Designing a minibinder against a DUF7698 family protein

The target is a DUF7698 family protein from Eubacterium, or possibly one domain of it: MKKIKLFEDLEKGIVNYKEVKFNNTLYVAYQHAKQSGNDLIDFDEVIWDRDVEDIMDFCKENDIKQFTISSTYSSLIETVALFEENGAKLRGLTKTKSCIKDYMTGEPKMIPAFLMVI

The starting design is a helical minibinder of 88 residues: NSKEELLRRIREAKEEVDELEKIAEKAGNNKVYLRLIAVMHNLERLEEKVEHTEDPEHIKLLMEKFDYVMDNLEDAVKELKEFLKEQQ

Co-folded model of the target and the binder:
Amino acid sequence: MKKIKLFEDLEKGIVNYKEVKFNNTLYVAYQHAKQSGNDLIDFDEVIWDRDVEDIMDFCKENDIKQFTISSTYSSLIETVALFEENGAKLRGLTKTKSCIKDYMTGEPKMIPAFLMVI
Amino acid sequence: NSKEELLRRIREAKEEVDELEKIAEKAGNNKVYLRLIAVMHNLERLEEKVEHTEDPEHIKLLMEKFDYVMDNLEDAVKELKEFLKEQQ
């Protein structure tokens, strides 16, 4: 998974979190990817439409060419459409490690995800 | 009902996290502070989802996500407690 300098510097205290603005949706997704061991950042359901532009800008600024979105409940059809209006393309289906663990193994439960490319 | 109970638990957790954020900030532990900020953001996202659904199956899935967030909170609290002990 690609290391994001701003978020690493924030955690180390090199950058003061009170003096920079960042979208917490991006930070939470980055942290989940690190904790789960995902190769691609999964942005989950993307609840707020305004986050779509922030995600696209974040990917461009950090040379991220691929990401996933996923839901255990929603089809995400409207979310995919919004991303395609903003310059991403649905490549196909993949799997991502979810926040929920498999009861029998203790490993993250693998869930279907949409692979989005820029 | 389960929706109102989950909302109550989320809001209660947000109050706890807000107080813990202040403690971590005063203690100077940047890593724990940022983990608590992430927990608060996840609680806000959950609250939004719960407020906008009436489907019992959706609420059941959101309860599982709440448990995950609370596990992350528990880990952050454990780390904060260890940090404060080392300062004594």

The site runs from a largely nonpolar patch on the target (Leu10, Tyr17, Phe22, Tyr27 and Val28), past polar Asn24 and Thr25, to a loop carrying Asp44, Glu45, Ile47 and Trp48. Target Gln35, Tyr73, Cys99 and Ile100 extend this surface. The binder lays helix 2 across the site, with helix 3 alongside and helix 1 reaching target Lys18.

All structures and outcomes here are predictions from a structural model and have not been verified by experiment. Mutations always refer to the binder. Each variant is built on, and compared with, the working design, which is the best one so far.

K31W, in helix 2, is predicted to bind more weakly. Binder Lys31 only grazes target Glu11, whereas tryptophan rests against Glu11 and Gln31. The added contact does not explain the result, though losing a positive charge near a glutamate may contribute. The starting design stays.

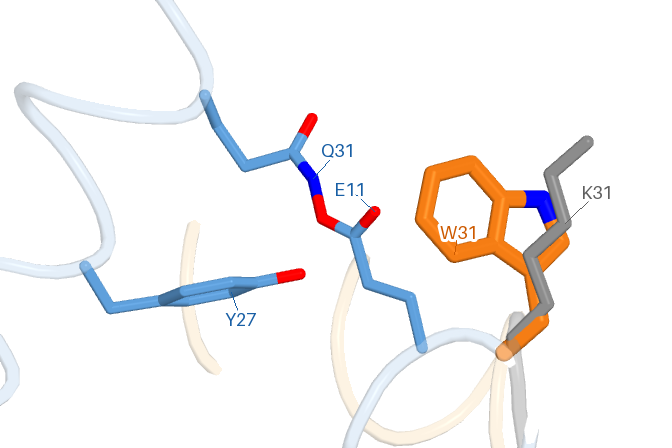
K31W beside target Glu11, Tyr27 and Gln31, with the old side chain gray, the new one orange and target residues blue. These views use one predicted model apiece and draw its polar contacts as dashes; the description keeps to bonds found in a majority of the models.

L34F+R45K+K81E leaves predicted binding about the same. In helix 2, Phe34 keeps the leucine's contacts with target Leu10, Glu11 and Tyr27 and adds Tyr17 and Phe22, while Lys45 gives up the arginine's salt bridge to target Asp44. Position 81, in helix 3, is off the interface. Gains and losses may cancel, and none of these mutations is kept.

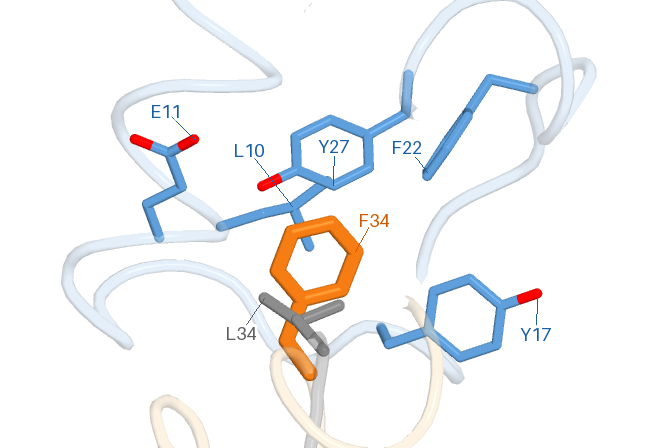
L34F among target Leu10, Glu11, Tyr17, Phe22 and Tyr27.

With Y33V+I37S+H52R, all in helix 2, the modelled interface improves. Val33 still meets target Tyr17, with less bulk than tyrosine. Ile37 hardly reached target Asn24, but Ser37 hydrogen-bonds to it and also contacts Tyr17. Arg52 only brushes target Ile47, and binder Asn30 gains a hydrogen bond to the backbone of target Gly13. Smaller side chains may let the helix settle closer, although no single mutation can be credited. This becomes the working design.

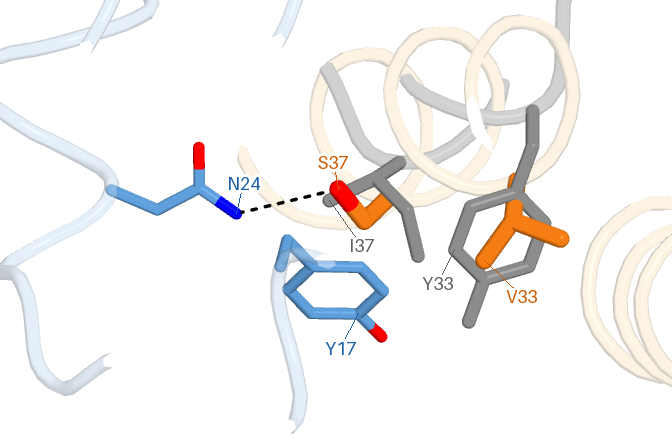
I37S and Y33V beside target Tyr17 and Asn24.

E21M+L34F+N72Q is predicted to be damaging and is set aside. In helix 1, methionine cannot keep Glu21's hydrogen bond to target Tyr17. Phe34 again reaches more aromatic residues, and Gln72 in helix 3 gains hydrogen bonds to target Gln31 and Gln35. These gains appear insufficient, perhaps because binder Asn30 also loses its bond to the backbone of target Gly13.

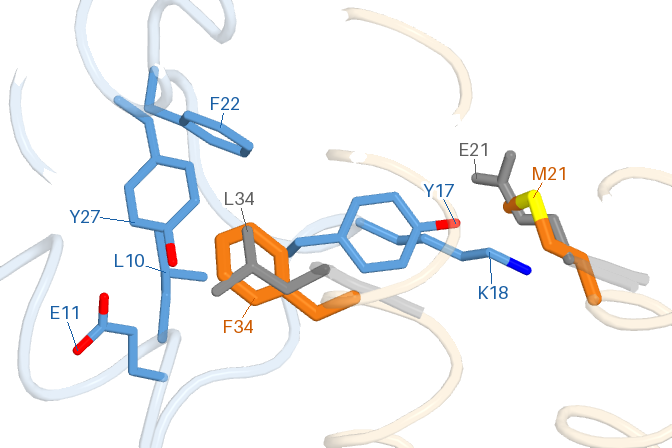
L34F and E21M with target Leu10, Glu11, Tyr17, Lys18, Phe22 and Tyr27.

A38M+E48Y+Y68K is predicted to bind much more weakly. In helix 2, Met38 extends alanine's contact with target Tyr27 to Val28, and Tyr48 trades target Ile47 for Trp48. In helix 3, lysine loses both Tyr68's hydrogen bond to target Gln35 and its contact with Cys99. That loss is a plausible cause, as is crowding at position 38. The working design stands.

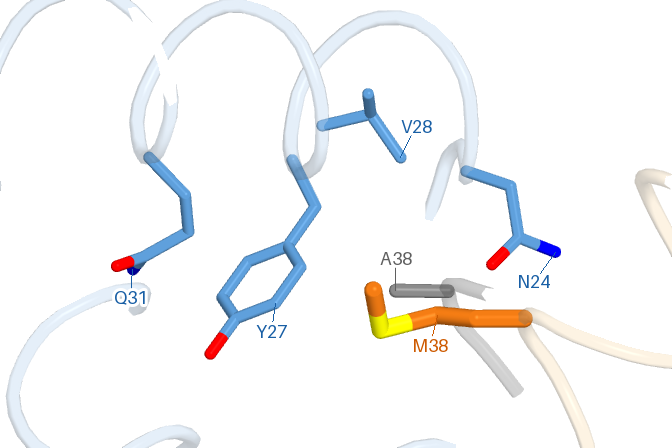
A38M near target Asn24, Tyr27, Val28 and Gln31.

For K31E, the predicted effect is negative, and lysine stays. Either side chain makes only glancing contact with target Glu11, but the mutation puts like charges near each other. Neighboring binder Asn30 lets go of target Gly13 and Asn16. As with tryptophan, the result suggests that a positive charge is useful at this end of helix 2.

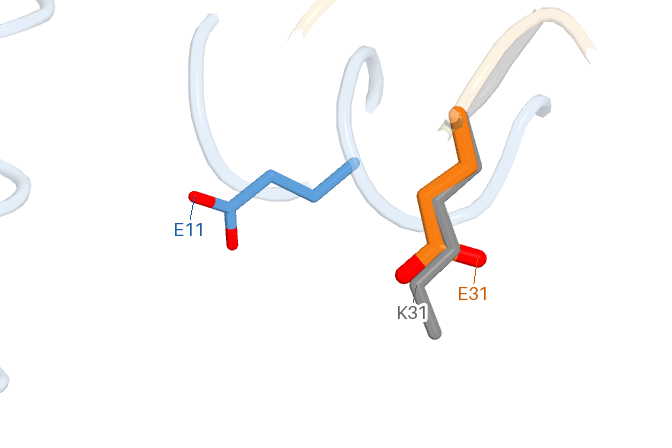
K31E next to target Glu11.

The modelled interface deteriorates sharply with V33Y+L34Y+A38T, which is discarded. Tyr33 meets target Tyr17 just as valine does. Tyr34 reaches target Tyr17 and Phe22 but abandons Glu11 and Tyr27, and Thr38 shifts from target Tyr27 to Val28. All these mutations enlarge side chains on helix 2, which may hold it away from the target; consistent with this, binder Ser37 loses contact with target Tyr17.

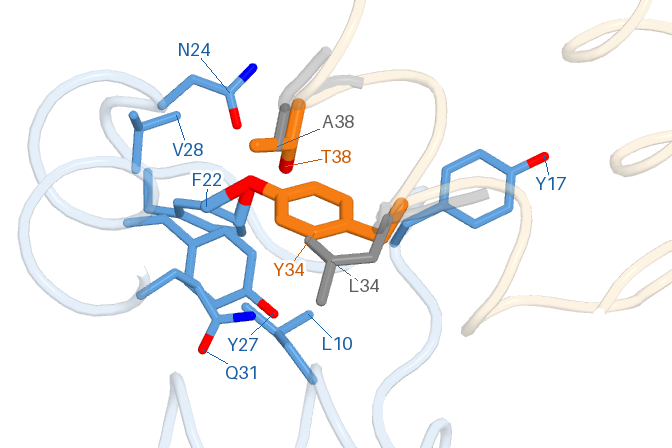
L34Y and A38T with target Leu10, Tyr17, Phe22, Asn24, Tyr27, Val28 and Gln31.

E21L+D55K+E64M is predicted to be highly damaging. Leu21 cannot hydrogen-bond to target Tyr17, and Lys55, in the loop between helices 2 and 3, loses the aspartate's hydrogen bond and contact with target Tyr73. Met64 in helix 3 lies against target Ile100, as glutamate did. Removing acceptors for the tyrosine hydroxyls probably explains more than that exchange does. Nothing is carried forward.

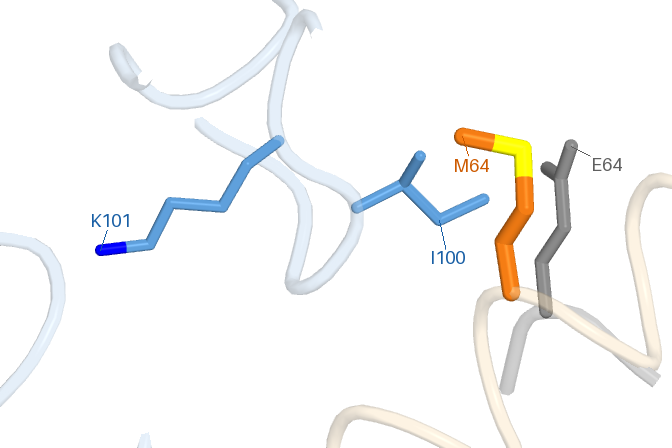
E64M beside target Ile100 and Lys101.

E25M+H41L+K49M has a strongly negative predicted effect and is dropped. Met25 in helix 1 forfeits a salt bridge to target Lys18, and Met49 in helix 2 forfeits one to target Asp44. Midway along helix 2, His41 hydrogen-bonds to target Thr25 and touches Asn24, Val28 and Trp48; leucine merely rests against Asn24 and Thr25. Nonpolar replacements seem poorly suited to these polar partners, though their separate costs are unknown.

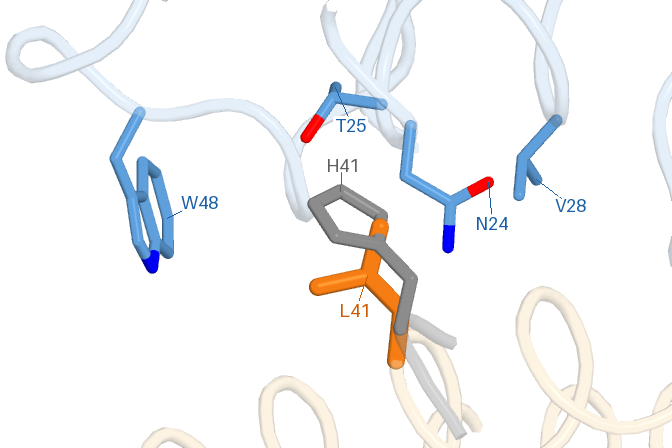
H41L among target Asn24, Thr25, Val28 and Trp48.

E48D is predicted to be tolerated, with no clear gain. The shorter acid in helix 2 exchanges contact with target Ile47 for a hydrogen bond to Trp48. The trade appears even, and glutamate stays in the working design.

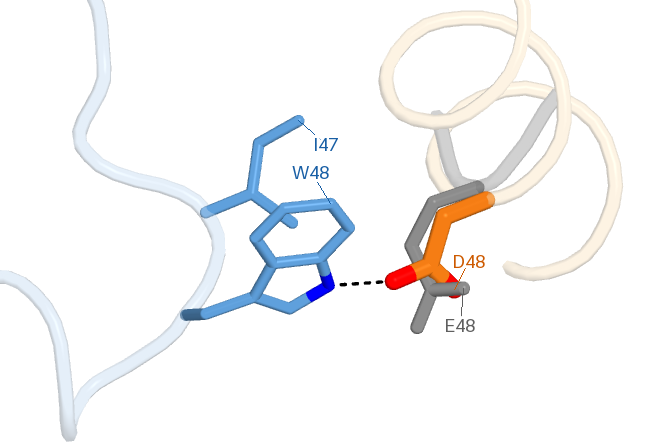
E48D beside target Ile47 and Trp48.

K49R+H58V+Y68D is predicted to bind far more weakly and is not adopted. Arg49 keeps the positive charge but loses the salt bridge to target Asp44, turning instead to Trp48, Tyr73 and the backbone of Glu45. In helix 3, Val58 scarcely reaches target Tyr73, against which histidine rested, and Asp68 retains target Cys99 without the hydrogen bond to Gln35. The whole binder shifts, perhaps because several supports change at once.

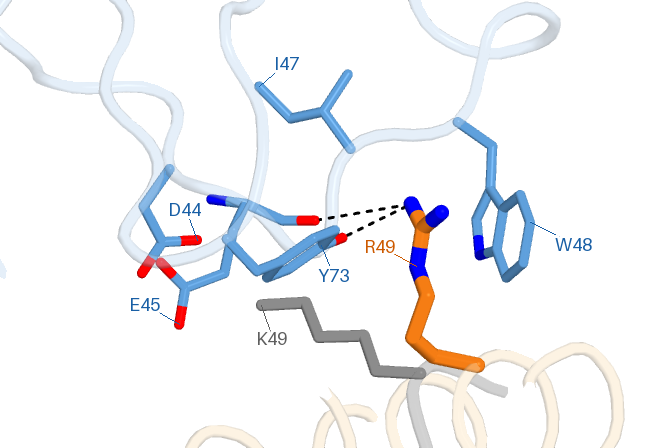
K49R with target Asp44, Glu45, Ile47, Trp48 and Tyr73.

With E25Q+R52D+D55L, the modelled interface deteriorates greatly. Neutral Gln25 cannot form the salt bridge to target Lys18, Asp52 loses arginine's slight contact with target Ile47, and Leu55 releases target Tyr73. The binder again moves, plausibly because it has lost polar attachments at opposite ends of the site. The working design is unchanged.

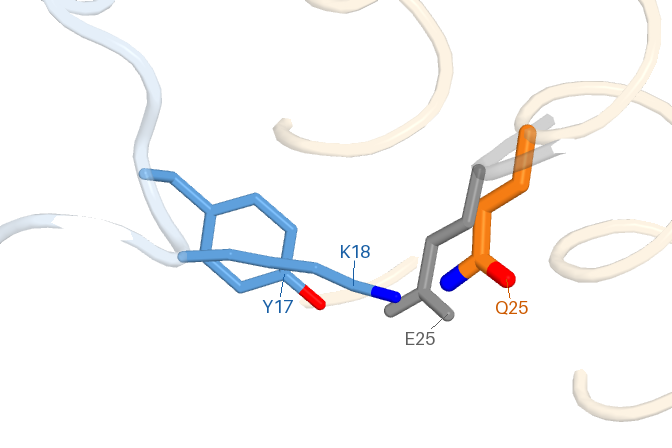
E25Q near target Tyr17 and Lys18.

L34F alone is predicted to be very damaging. The ring again adds target Tyr17 and Phe22 to leucine's partners, but farther along helix 2, His41 loses target Val28 and Trp48, and Arg45 switches its salt bridge from target Asp44 to Asp51. The extra bulk may disturb how the helix sits. Since this mutation was part of a neutral combination on the starting design, its cost probably depends on the surrounding residues. Leucine stays.

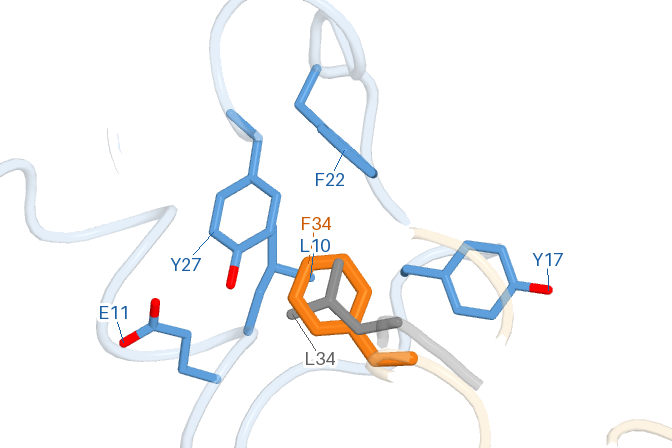
L34F against target Leu10, Glu11, Tyr17, Phe22 and Tyr27.

N42L is predicted to bind more tightly. Asn42 in helix 2 makes little contact with target Val28, while leucine nestles against it. Replacing a polar amide with a hydrocarbon of similar size probably suits this nonpolar neighbor without crowding it. Binder Ser37 also gains a hydrogen bond to target Tyr17. The mutation joins the working design.

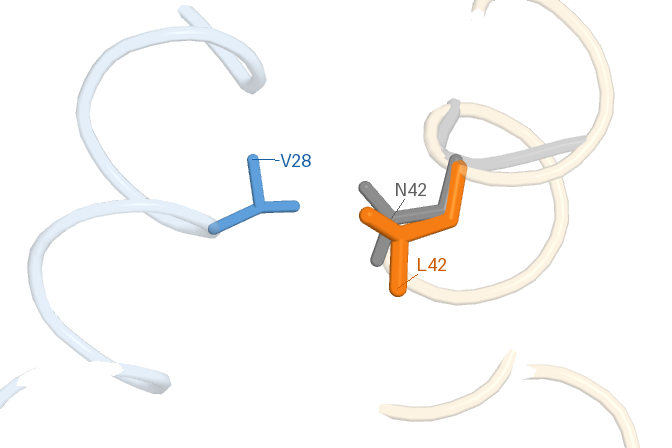
N42L beside target Val28.

The predicted effect of E21G+S37A+Y68R is strongly negative. Gly21 loses the hydrogen bond to target Tyr17, and glycine tends to destabilize helices. Ala37 loses serine's bonds to target Tyr17 and Asn24, so small size alone seems unable to preserve these contacts. Arg68 holds neither target Gln35 nor Cys99. The binder shifts on the target, and the variant is set aside.

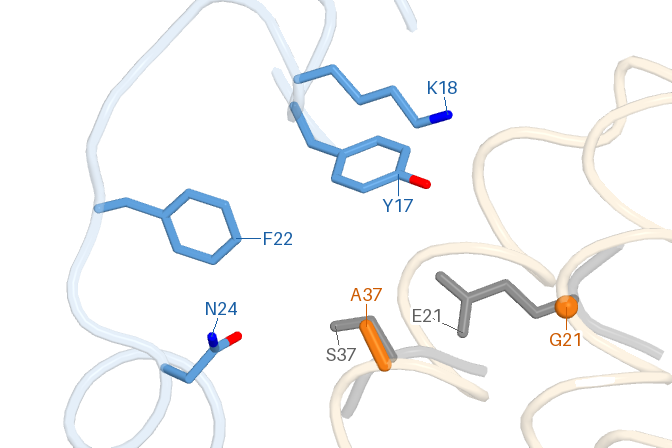
S37A and E21G with target Tyr17, Lys18, Phe22 and Asn24.

R45K on its own makes little predicted difference. Lysine keeps arginine's contacts with target Ile47 and Trp48 but loses the salt bridge to Asp44. Binder Glu48 gains a hydrogen bond to target Trp48, which may compensate. The working design retains arginine.

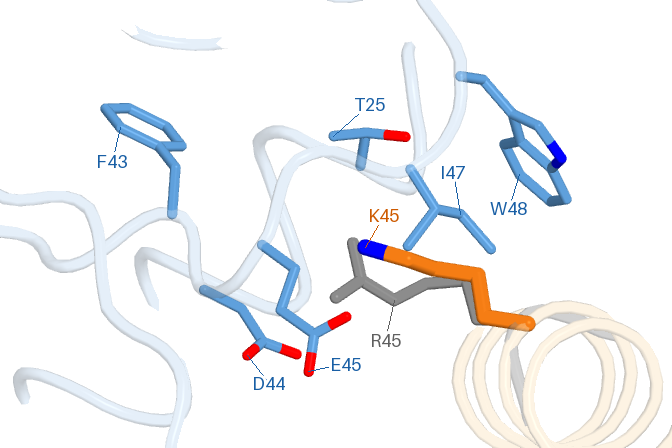
R45K near target Thr25, Phe43, Asp44, Glu45, Ile47 and Trp48.

R35L+R45K+E64Q is predicted to be advantageous. In helix 2, Leu35 lightly touches target Tyr27 and Gln31, where arginine had no lasting contact, and Lys45 now pairs with target Asp51 in place of Asp44. In helix 3, Gln64 keeps the contact with target Ile100 while shedding a charge. Because R45K alone was neutral, the gain presumably needs one or both of the other mutations, perhaps through having less charge beside nonpolar surface. All three enter the working design.

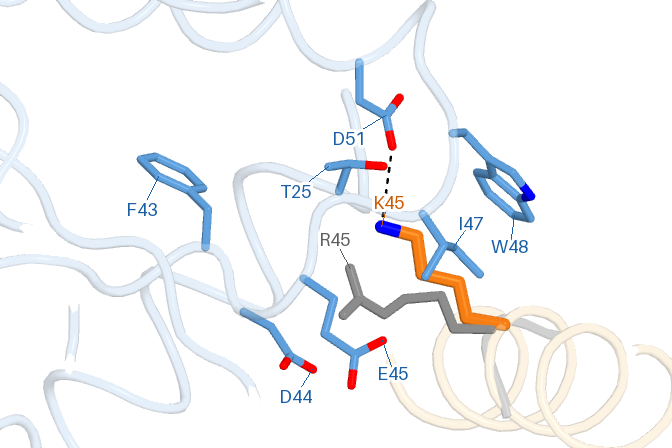
R45K with target residues including Asp44, Ile47, Trp48 and Asp51.

Y68V is predicted to bind much more weakly, so tyrosine stays. Valine touches target Cys99 and Ile100 but cannot hydrogen-bond to Gln35. Elsewhere, binder Asp55 loses its bond to target Tyr73, and Lys45 its salt bridge to target Asp51. This single mutation suggests that tyrosine's reach and hydroxyl help position helix 3, in keeping with the poor predictions for variants carrying lysine, aspartate or arginine here.

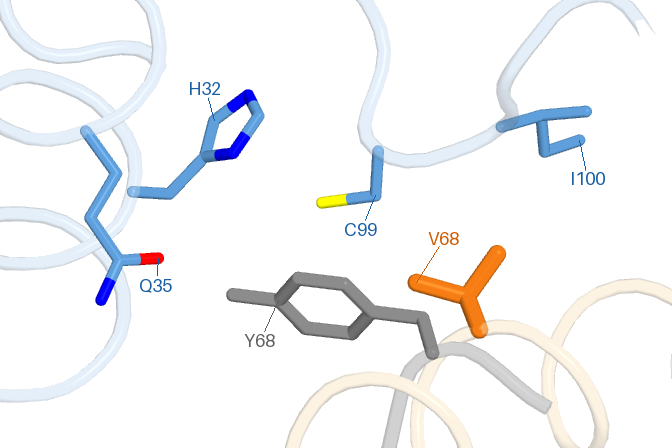
Y68V among target His32, Gln35, Cys99 and Ile100.

The best design overall carries Y33V+R35L+I37S+N42L+R45K+H52R+E64Q. It is predicted to bind far more tightly than the starting design, and its interface is modelled with confidence.

Its sequence is: NSKEELLRRIREAKEEVDELEKIAEKAGNNKVVLLLSAVMHLLEKLEEKVERTEDPEHIKLLMQKFDYVMDNLEDAVKELKEFLKEQQ

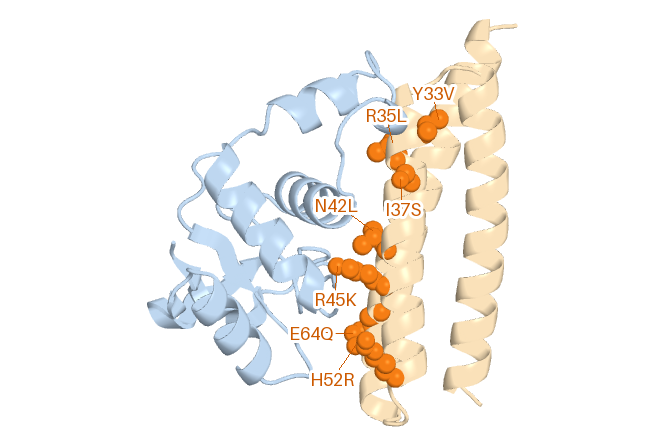
The final complex, with the target pale blue, the binder pale orange and the side chains that differ from the start as orange spheres.

For this target, the predictions favor a helix 2 with modestly sized side chains against the nonpolar patch. The clearest preferences are binder Leu34 among target Leu10, Tyr17, Phe22 and Tyr27, and binder Leu42 against target Val28. Combined mutations also support compact Val33 and Ala38, a small hydroxyl-bearing Ser37 for target Tyr17 and Asn24, and His41 for target Thr25. In helix 3, Tyr68 is strongly favored, spanning target Gln35 and Cys99.

Around this core, the predictions favor complementary polar groups. Binder Lys31 suits the neighborhood of target Glu11. Less certainly, since they were changed only in combinations, binder Glu21 suits target Tyr17, Glu25 suits target Lys18, Lys49 suits target Asp44, and Asp55 suits target Tyr73. Binder position 45 accepts arginine or lysine, and position 48 either acid.

The predictions argue against aromatic bulk at binder position 34, tryptophan or a negative charge at 31, replacing Tyr68, and stripping away hydrogen bonds or salt bridges in favor of nonpolar contact. A larger side chain that touches more of the target can still weaken predicted binding, so each mutation is best judged by the whole interface.